Designing a minibinder against DsrE

A tryptophan on a helix of the intracellular sulfur oxidation protein DsrE, from Methylococcales, marks the target site, among aliphatic side chains and near a pair of loop tyrosines. All structures and binding outcomes here are computational estimates, and none has been measured.

Target sequence: MKFVIQIDASPHEAQAANTAYQFIKAALANGHHILLVFFYYDGVCNAQVSSFAGKDDLSGRWSALAREHGLDLVLCVSAAQRRGLVSAEGKDQGLLAPGFRIGGLGQWVDACLKADRILTFTS

Starting 65-residue binder: QIPLRELVRLIRSLKKLKKKFKGKDPKKIKKFIKKRLKKFYKPNKDEFGDEDYDEFKEAFKKYLQ

Predicted complex (target, then binder):
């Protein structure tokens, strides 16, 4: 089954973001395909590198999952800009964990049109 | 910001429509989808960047072929 995942919840609201992470991990382990993981609204904060190491460093967990499975982790450029995670030109300034990339609404739409299921994890 | 919940609902609706009427009048379906897309875009125009709207339109154009 082909999934597209939208994550609107920040890591500080860890239940929804962590639930999405666990779902994606389980879906991949069961032979499903994740076409795209799209971070929108406060969800873009999941990519933020933490200067305080902790047990719930979700950005590092996302990076590892993406590296292991070739997962496509996409931050909405406008949401990232509004939250100061990228420059006004949409460029990473050292604030993003590895494995995340910047993308636009059209990539989200294209993935949604191809997917069997569209899932949204919100607060 | 662009209301992605409403966009997802539109996408799901259009996927159902295309599936239901597969092989029927494709010009009529294409015209209806374009009308719904414009109706979504107009109230949200200020939330789109120029590149985002062009990518948005191109994705739907490809899907309609």
């Amino acid at each position: 089954m082909k999934f597209v995942i939208q994550i609107d919840a920040s890591p500080h609201e860890a239940q929804a973001a962590n639930t999405a992470y666990q779902f994606i991990k389980a879906a991949l382990a069961n032979g499903h395909h994740i076409l795209l993981v799209f971070f929108y609204y406060d969800g873009v904060c999941n990519a933020q590198v933490s200067s305080f190491a902790g047990k719930d460093d979700l950005s590092g967990r996302w990076s590892a999952l993406a590296r292991e499975h070739g997962l496509d982790l996409v931050l909405c450029v406008s949401a990232a800009q509004r939250r100061g995670l990228v420059s006004a030109e949409g460029k990473d300034q050292g604030l993003l964990a590895p494995g995340f990339r910047i993308g636009g609404l059209g990539q989200w739409v294209d993935a949604c049109l191809k997917a069997d299921r569209i899932l949204t994890f919100t607060s | 910001q662009i209301p992605l919940r409403e966009l997802v609902r539109l996408i799901r609706s259009l996927k159902k429509l295309k599936k239901k009427f597969k092989g029927k009048d494709p010009k009529k379906i294409k015209k209806f989808i374009k009308k719904r897309l414009k109706k979504f875009y107009k109230p949200n125009k200020d939330e789109f960047g120029d590149e985002d709207y062009d990518e948005f339109k191109e994705a739907f154009k490809k899907y309609l072929q």

Each variant is built on the current lead, initially the starting binder, and compared with it. Substituted residues always belong to the binder, and the partners they touch belong to the target.

1. Problem: Gln1 lies against target Tyr40, Tyr41, Ala79 and Arg82, Arg12 hydrogen-bonds to the Ile118 backbone, and Tyr63 rests on Leu113. Which direction does predicted binding move with Gln1 to Phe, Arg12 to Trp and Tyr63 to Met? Solution: Downward, and the lead stands. The complex cannot be modelled reliably, so its contacts are unknown. Tryptophan may be unable to reproduce arginine's long reach to the backbone.

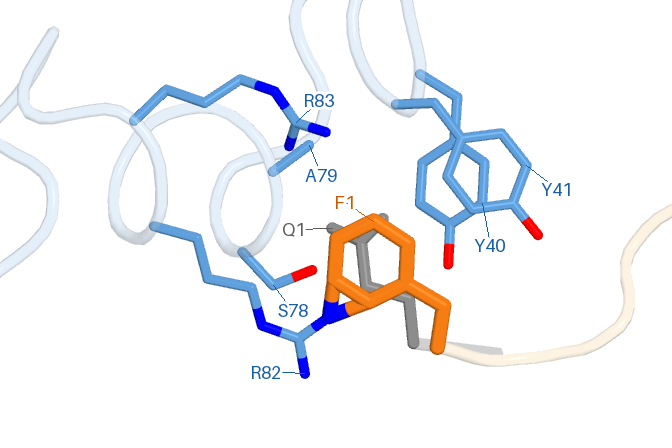
Gln1 to Phe near target Tyr40, Tyr41 and Arg82, with the old side chain gray, the new one orange and target residues blue. Throughout, dashed lines are the polar contacts of just the one model drawn; the text counts only contacts that most of the models share.

2. Problem: Val8 contacts target Trp108 and Ile118, Arg12 bonds to Ile118, and Tyr63 covers Leu113. Give a call on Val8 to Ser, Arg12 to Val and Tyr63 to Lys: keep, cut or indifferent? Solution: Cut; predicted binding worsens greatly. No dependable pose emerges. Polar groups facing greasy partners, plus the loss of arginine's hydrogen-bond donors, are plausible causes.

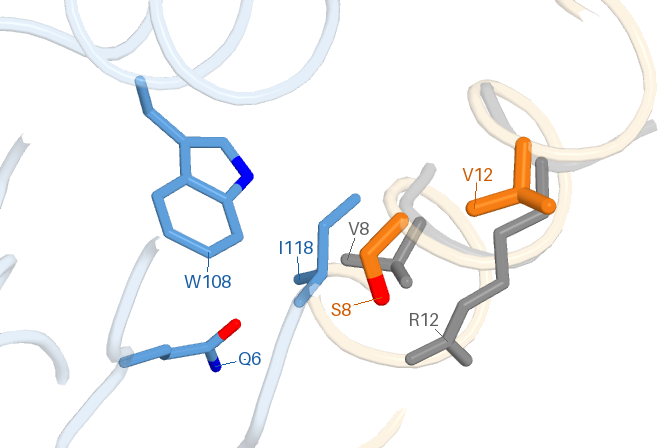
Val8 to Ser and Arg12 to Val beside target Trp108 and Ile118.

3. Problem: Glu47 forms a salt bridge with target Arg82, Glu55 grazes Gly104 through Gly106, and Tyr63 meets Leu113. Which direction does modelled affinity move with Glu47 to Arg, Glu55 to Phe and Tyr63 to Phe? Solution: Nowhere; it stays about level, and the lead is retained. Arg47 finds no steady partner, Phe55 settles on Gly106, and Phe63 still covers Leu113. The salt bridge and the tyrosine hydroxyl seem dispensable, although new packing could mask a cost.

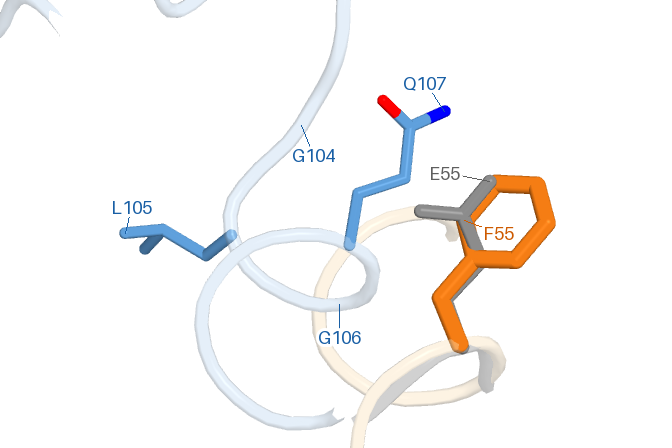
Glu55 to Phe beside target Gly104, Leu105 and Gly106.

4. Problem: Glu55 skims the target around Gly106, Ala59 sits against Val109 and Asp110, and Tyr63 against Leu113. What is the expected binding outcome of Glu55 to Leu, Ala59 to Glu and Tyr63 to Lys? Solution: Probably much diminished binding, so the variant is dropped. Its placement is uncertain. Glu59 would bring bulk and negative charge next to target Asp110, and Lys63 again replaces a ring suited to leucine.

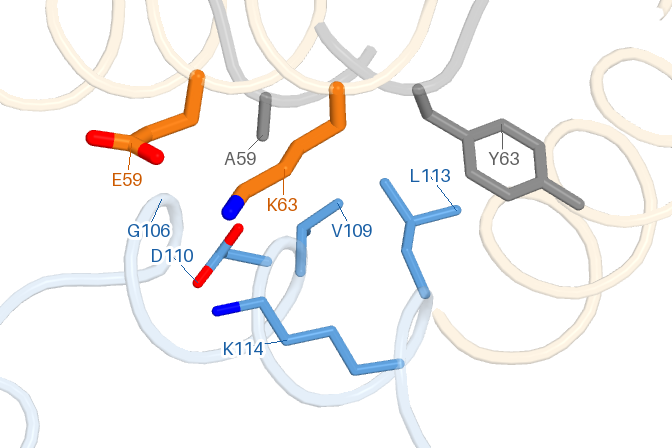
Ala59 to Glu and Tyr63 to Lys near target Val109, Asp110 and Leu113.

5. Problem: Leu4 nestles among target Gln6, Phe38, Tyr40, Leu105 and Trp108, Leu7 touches Leu105, and Lys15 hydrogen-bonds to the backbone of Cys112, Leu113 and Ala115. Classify predicted binding after Leu4 to Ile, Leu7 to Ile and Lys15 to Leu as increased, decreased or unchanged. Solution: Sharply decreased, with no trustworthy pose, and the lead stays. Leucine cannot replace lysine's amine, which likely caps the end of the target helix. Isoleucine's branching near the backbone may also spoil the fit.

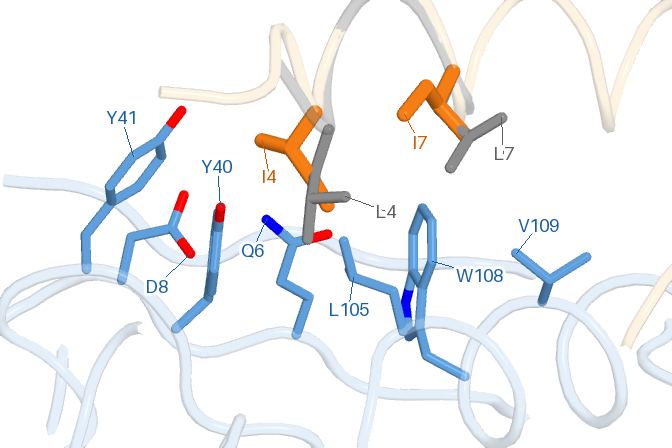
Leu4 to Ile and Leu7 to Ile near target Tyr40, Leu105 and Trp108.

6. Problem: Gln1 leans on the target's Tyr40 and Tyr41, Leu4 fills the pocket beside Trp108, and Lys62 brushes Asp110. Characterise the predicted binding outcome of Gln1 to Trp, Leu4 to Trp and Lys62 to Glu. Solution: Severely impaired binding; the variant is discarded. The model finds no convincing arrangement. An indole ring may overfill the pocket, and Glu62 could repel target Asp110.

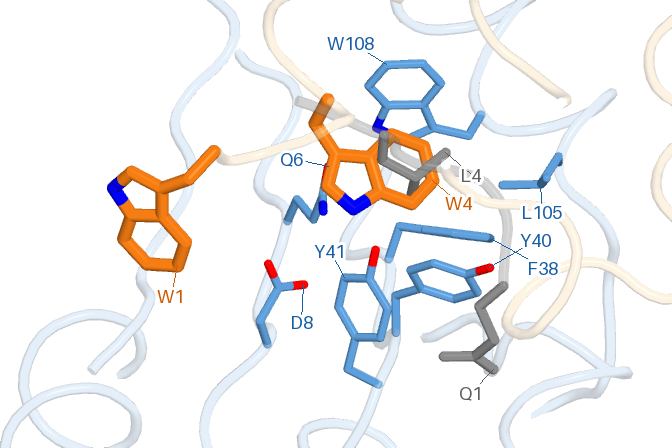
Leu4 to Trp and Gln1 to Trp near target Tyr40, Tyr41 and Trp108.

7. Problem: Lys15 bonds to the target backbone around Leu113, while Phe56 and Phe60 both press on Val109. Which direction does predicted binding move with Lys15 to Arg, Phe56 to Asn and Phe60 to Tyr? Solution: Steeply downward, leaving the lead in place. The docking is unresolved. Asn56 and Tyr60 would add polarity around a hydrophobic valine, and arginine's broad tip may fit poorly where lysine's compact amine sits.

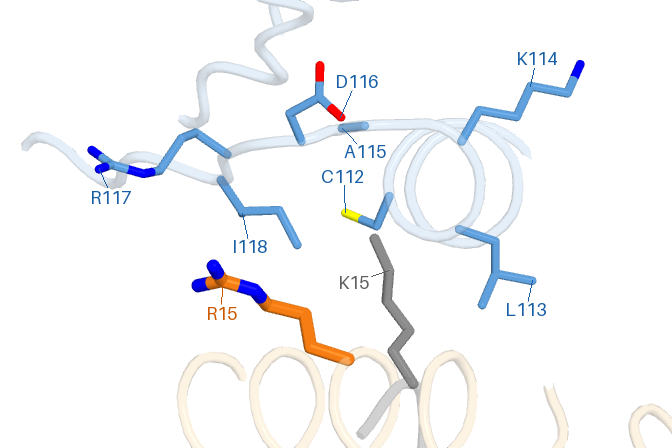
Lys15 to Arg near target Cys112, Leu113 and Ala115.

8. Problem: Leu4 occupies the pocket by target Trp108, Leu7 meets Leu105, and Glu55 lies lightly near Gly106. Keep, cut or indifferent on Leu4 to Val, Leu7 to Pro and Glu55 to Val? Solution: Cut; expected binding falls a long way, and no pose is credible. Proline lacks the backbone NH that a helix uses and probably distorts the binder's first helix, while Val4 may be too short for the pocket.

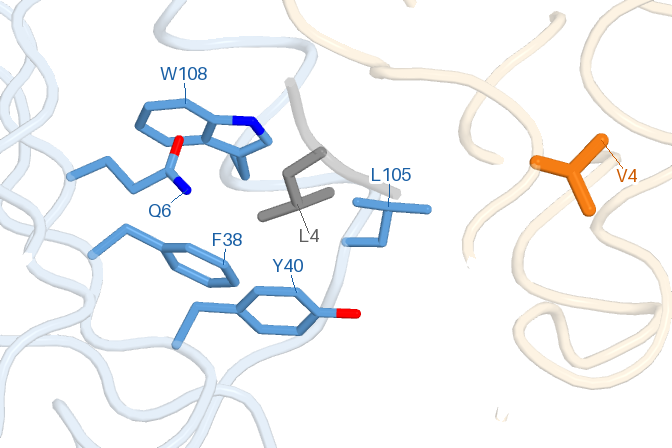
Leu4 to Val, laid onto the earlier design's pose, near target Phe38, Tyr40 and Trp108.

9. Problem: Arg12 holds the backbone of target Ile118, Ala59 abuts Val109 and Asp110, and Tyr63 lies on Leu113. Which direction does modelled affinity move with Arg12 to Ala, Ala59 to Leu and Tyr63 to Leu? Solution: Downward, so the lead is unchanged. The binder shifts: Ala12 only grazes Leu113, Leu59 moves onto Gly106, Leu63 has no stable contact, and binder Ile2 loses its backbone bond to Tyr40. Added bulk at position 59 may displace the binder just as its grips on either side weaken.

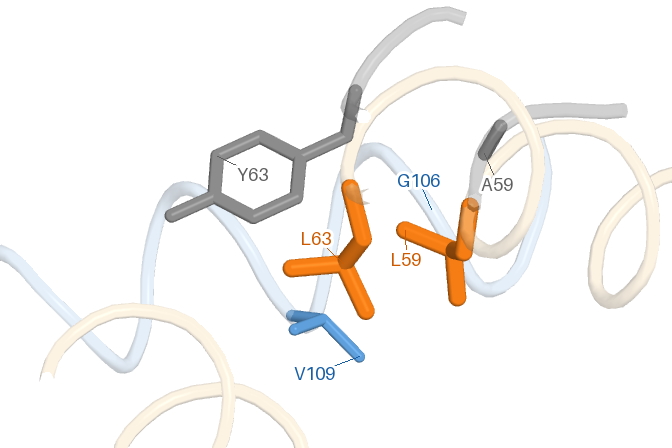
Ala59 to Leu and Tyr63 to Leu, with the old binder laid onto the new pose, near target Gly106 and Val109.

10. Problem: Gln1 adjoins target Tyr40, Tyr41, Ala79 and Arg82, Val8 touches Trp108 and Ile118, and Asp52 skirts Gly104 and Leu105. What is the expected binding outcome of Gln1 to His, Val8 to Ile and Asp52 to Pro? Solution: Probably unchanged binding, and the lead remains. His1 meets target Asp8 and Tyr41, Ile8 keeps valine's partners, and Pro52 stays peripheral. Binder Ile2 loses its backbone bonds to the tyrosines, perhaps offset by new packing of Glu47 on Tyr41 and Phe56 on Leu105.

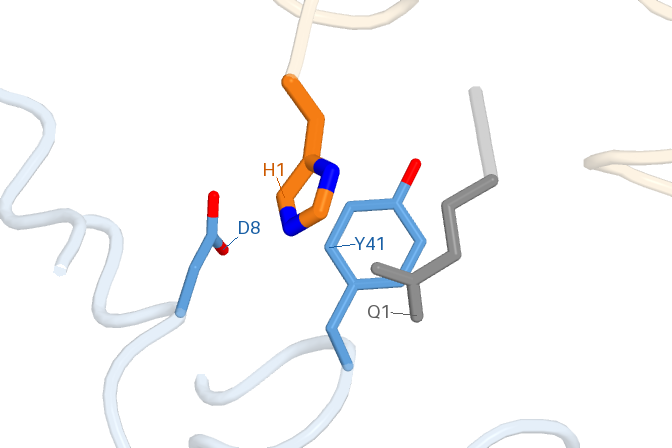
Gln1 to His, with the old binder laid onto the new pose, beside target Asp8 and Tyr41.

11. Problem: Lys16 has no steady partner, Phe56 rests on target Val109, and Lys62 only brushes Asp110. Is predicted binding increased, decreased or unchanged by Lys16 to Arg, Phe56 to Ile and Lys62 to Arg? Solution: Greatly increased, and this variant becomes the current lead. Ile56 spans both Leu105 and Val109, Arg62 forms a salt bridge with Asp110, and Arg16 stays off the interface. Closer aliphatic packing and the charge pair probably both help, though their shares cannot be separated.

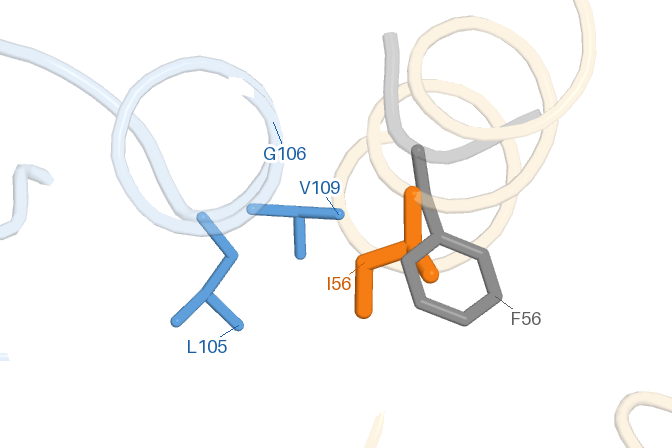
Phe56 to Ile beside target Leu105, Gly106 and Val109.

12. Problem: Leu4 contacts target Gln6, Tyr40, Leu105 and Trp108, Val8 meets Trp108 and Ile118, and Leu14 just reaches Leu113. Characterise the modelled binding outcome of Leu4 to Gln, Val8 to Leu and Leu14 to Phe. Solution: Impaired binding, so the lead holds. Gln4 hydrogen-bonds to target Gln6 and stays on Tyr40 but gives up Leu105 and Trp108. Leu8 keeps its partners, Phe14 has none, and binder Arg12 loses its bond to Ile118. The new polar contact apparently does not repay these losses.

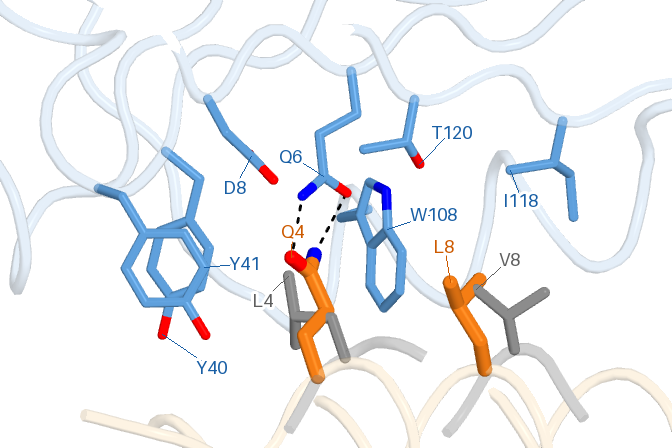
Leu4 to Gln and Val8 to Leu near target Gln6, Trp108 and Ile118.

13. Problem: Pro3 makes no lasting contact, and Leu4 sits among target Gln6, Tyr40, Leu105 and Trp108. Which direction does predicted binding move with Pro3 to Gly and Leu4 to Met? Solution: Upward, and both substitutions pass into the current lead. Met4 retains leucine's partners, adds Phe38 and Tyr41, and bonds to Tyr41 through its backbone. Gly3 grazes Tyr41, and binder Glu47 now hydrogen-bonds to that tyrosine. Unbranched, flexible methionine likely follows the pocket more closely, perhaps helped by the backbone freedom of glycine.

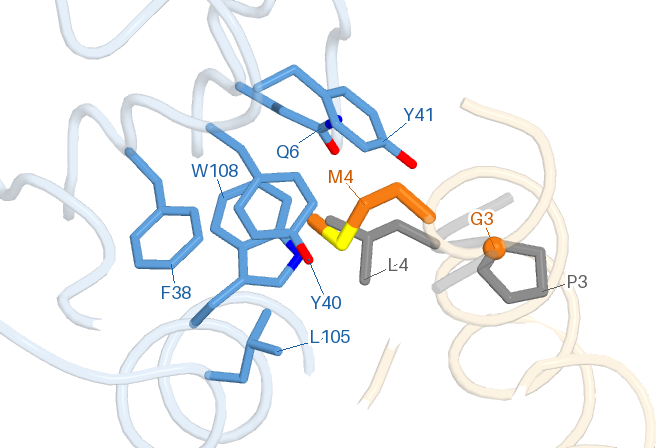
Leu4 to Met and Pro3 to Gly near target Phe38, Tyr41 and Trp108.

14. Problem: Phe48 lies on target Leu105, and Ala59 now faces Gly106 and Val109. Keep, cut or indifferent on Phe48 to Tyr and Ala59 to Leu? Solution: Cut; predicted binding worsens markedly. Tyr48 keeps Leu105 and Leu59 adds Asp110, but binder Ile11 and Lys15 stop packing against Leu113, and Glu47 loses its bond to Tyr41. Crowding at position 59 would fit variant 9 too, although the contacts do not fully explain so large a drop.

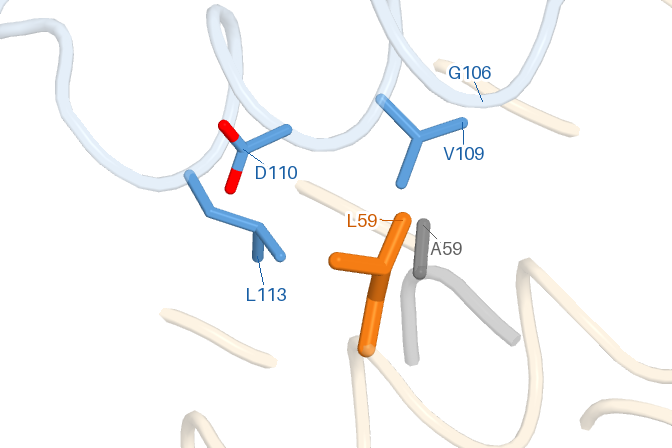
Ala59 to Leu beside target Gly106, Val109 and Asp110.

15. Problem: Gln1 bonds through its backbone to target Tyr41, Ile11 lies among Val109, Cys112 and Leu113, and Lys15 bonds to the Cys112 and Ala115 backbone. Which direction does expected affinity move with Gln1 to Ser, Ile11 to Lys and Lys15 to Met? Solution: Far downward, and the lead survives. No reliable complex is obtained. The likely trouble is a charge entering a hydrophobic patch at position 11 while the amine that serves the target's carbonyls leaves position 15.

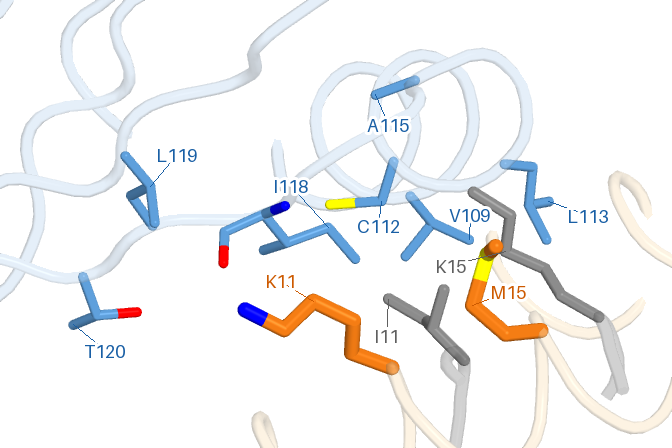
Ile11 to Lys and Lys15 to Met, laid onto the earlier design's pose, near target Val109, Cys112 and Leu113.

16. Problem: Ile11 covers target Val109, Cys112 and Leu113, Glu47 hydrogen-bonds to Tyr41, and Arg62 pairs with Asp110. What is the expected binding outcome of Ile11 to Glu, Glu47 to Ala and Arg62 to His? Solution: Probably far weaker binding, so nothing carries forward. The pose is again indeterminate. Burying either charge at position 11 appears costly, and the shorter, mostly neutral histidine is unlikely to sustain the salt bridge.

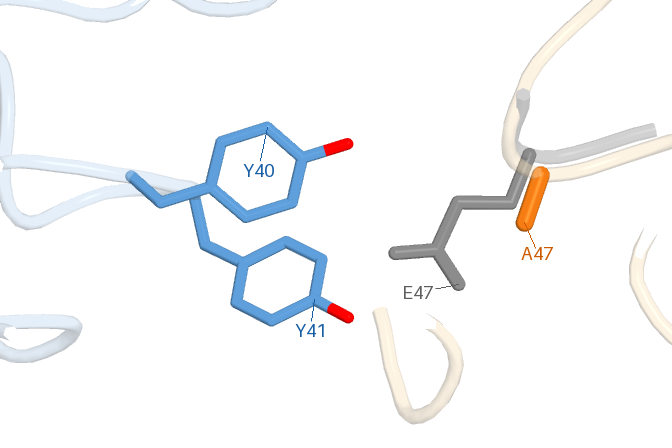
Glu47 to Ala, laid onto the earlier design's pose, beside target Tyr40 and Tyr41.

17. Problem: Glu47 both bonds to and leans on target Tyr41, and Phe60 touches Val109. Classify the predicted effect on binding of Glu47 to Asp and Phe60 to Met as increased, decreased or unchanged. Solution: Decreased; the lead is kept. Asp47 trades Tyr41 for a backbone hydrogen bond with Tyr40, while Met60 still meets Val109. Aspartate may fall short of Tyr41, but variant 3 tolerates losing Glu47 in the starting binder, so the missing ring at position 60 could matter as much.

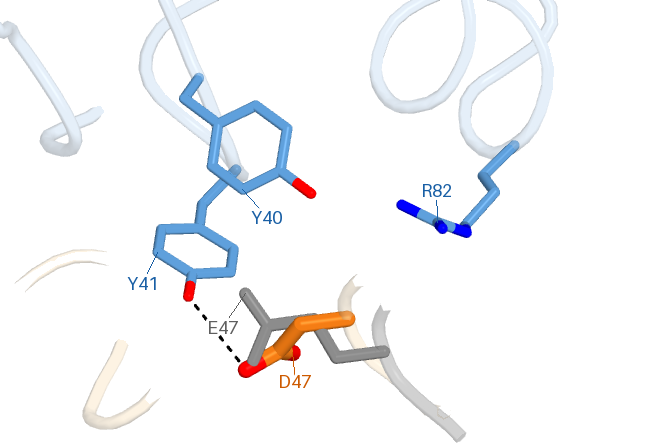
Glu47 to Asp near target Tyr40, Tyr41 and Arg82.

18. Problem: Gln1 engages target Tyr41, Met4 reaches past Trp108 to Phe38, and Ile11 sits on Val109, Cys112 and Leu113. Characterise the computed binding outcome of Gln1 to Asn, Met4 to Phe and Ile11 to Phe. Solution: Impaired binding, and the lead continues. Asn1 hydrogen-bonds to Tyr41, while Phe4 loses Phe38 and the backbone bond to Tyr41. Phe11 spreads onto Trp108 and Ile118, and binder Arg12 loses its hold on Ile118. The rings may crowd out better-fitting interactions despite their wider reach.

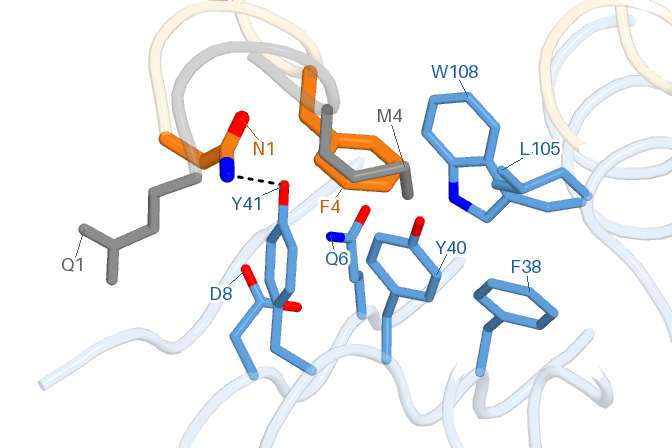
Met4 to Phe and Gln1 to Asn near target Phe38, Tyr41 and Trp108.

19. Problem: Gln1 packs against target Tyr41 and bonds to it through the backbone, while Ile33 and Gly49 have no regular partners. Which direction does predicted binding move with Gln1 to Ser, Ile33 to Ala and Gly49 to Thr? Solution: Upward, making this variant the current lead. Ser1 keeps the Tyr41 packing, Ala33 remains off the interface, and Thr49 brushes Arg82. Binder Glu47 gains a hydrogen bond to Tyr40 and a backbone bond to Arg82, so threonine may steady that binder loop. Ser1 also appears in variant 15, which suggests the other substitutions cause the loss there.

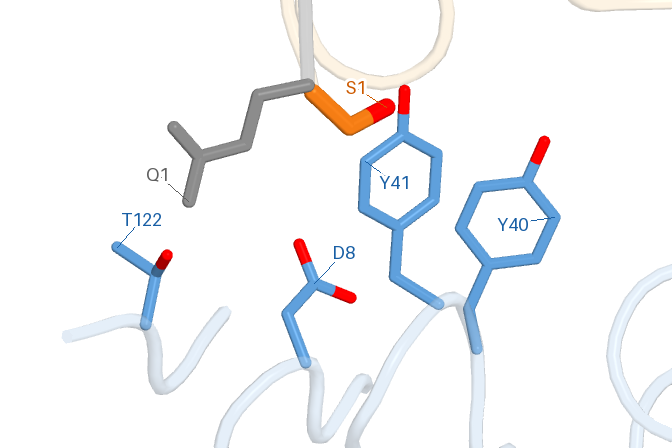
Gln1 to Ser near target Asp8, Tyr40 and Tyr41.

Variant 19 is the best design overall, with a confidently modelled interface and predicted binding far better than at the start. It combines the substitutions of variants 11, 13 and 19.

Final sequence: SIGMRELVRLIRSLKRLKKKFKGKDPKKIKKFAKKRLKKFYKPNKDEFTDEDYDEIKEAFKRYLQ

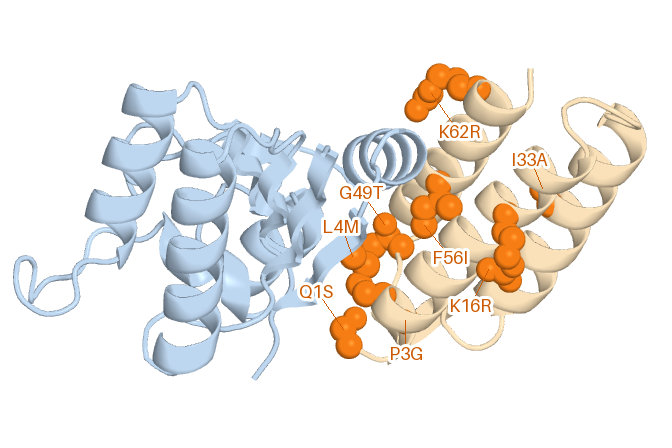
The final complex, with the target pale blue, the binder pale orange and side chains that differ from the start as orange spheres.

The predictions favor a well-fitted hydrophobic centre. Binder position 4 does best with methionine in the target pocket formed by Gln6, Phe38, Tyr40, Leu105 and Trp108. Aliphatic residues at binder positions 7, 8, 11 and 56 cover target Leu105, Val109, Cys112, Leu113 and Ile118, supported by rings at 48, 60 and 63 and a small alanine at 59. Around this centre, they favor binder Lys15 and Arg12 donating hydrogen bonds to the target backbone, Arg62 facing target Asp110, and Glu47 beside the target's tyrosines.

They disfavor charge at binder position 11, bulk at 59, proline at 7, loss of the ring at 63, replacement of Arg12 or Lys15, and aromatic, polar or beta-branched residues at 4. Because every variant changes more than one residue, each of these preferences remains an inference.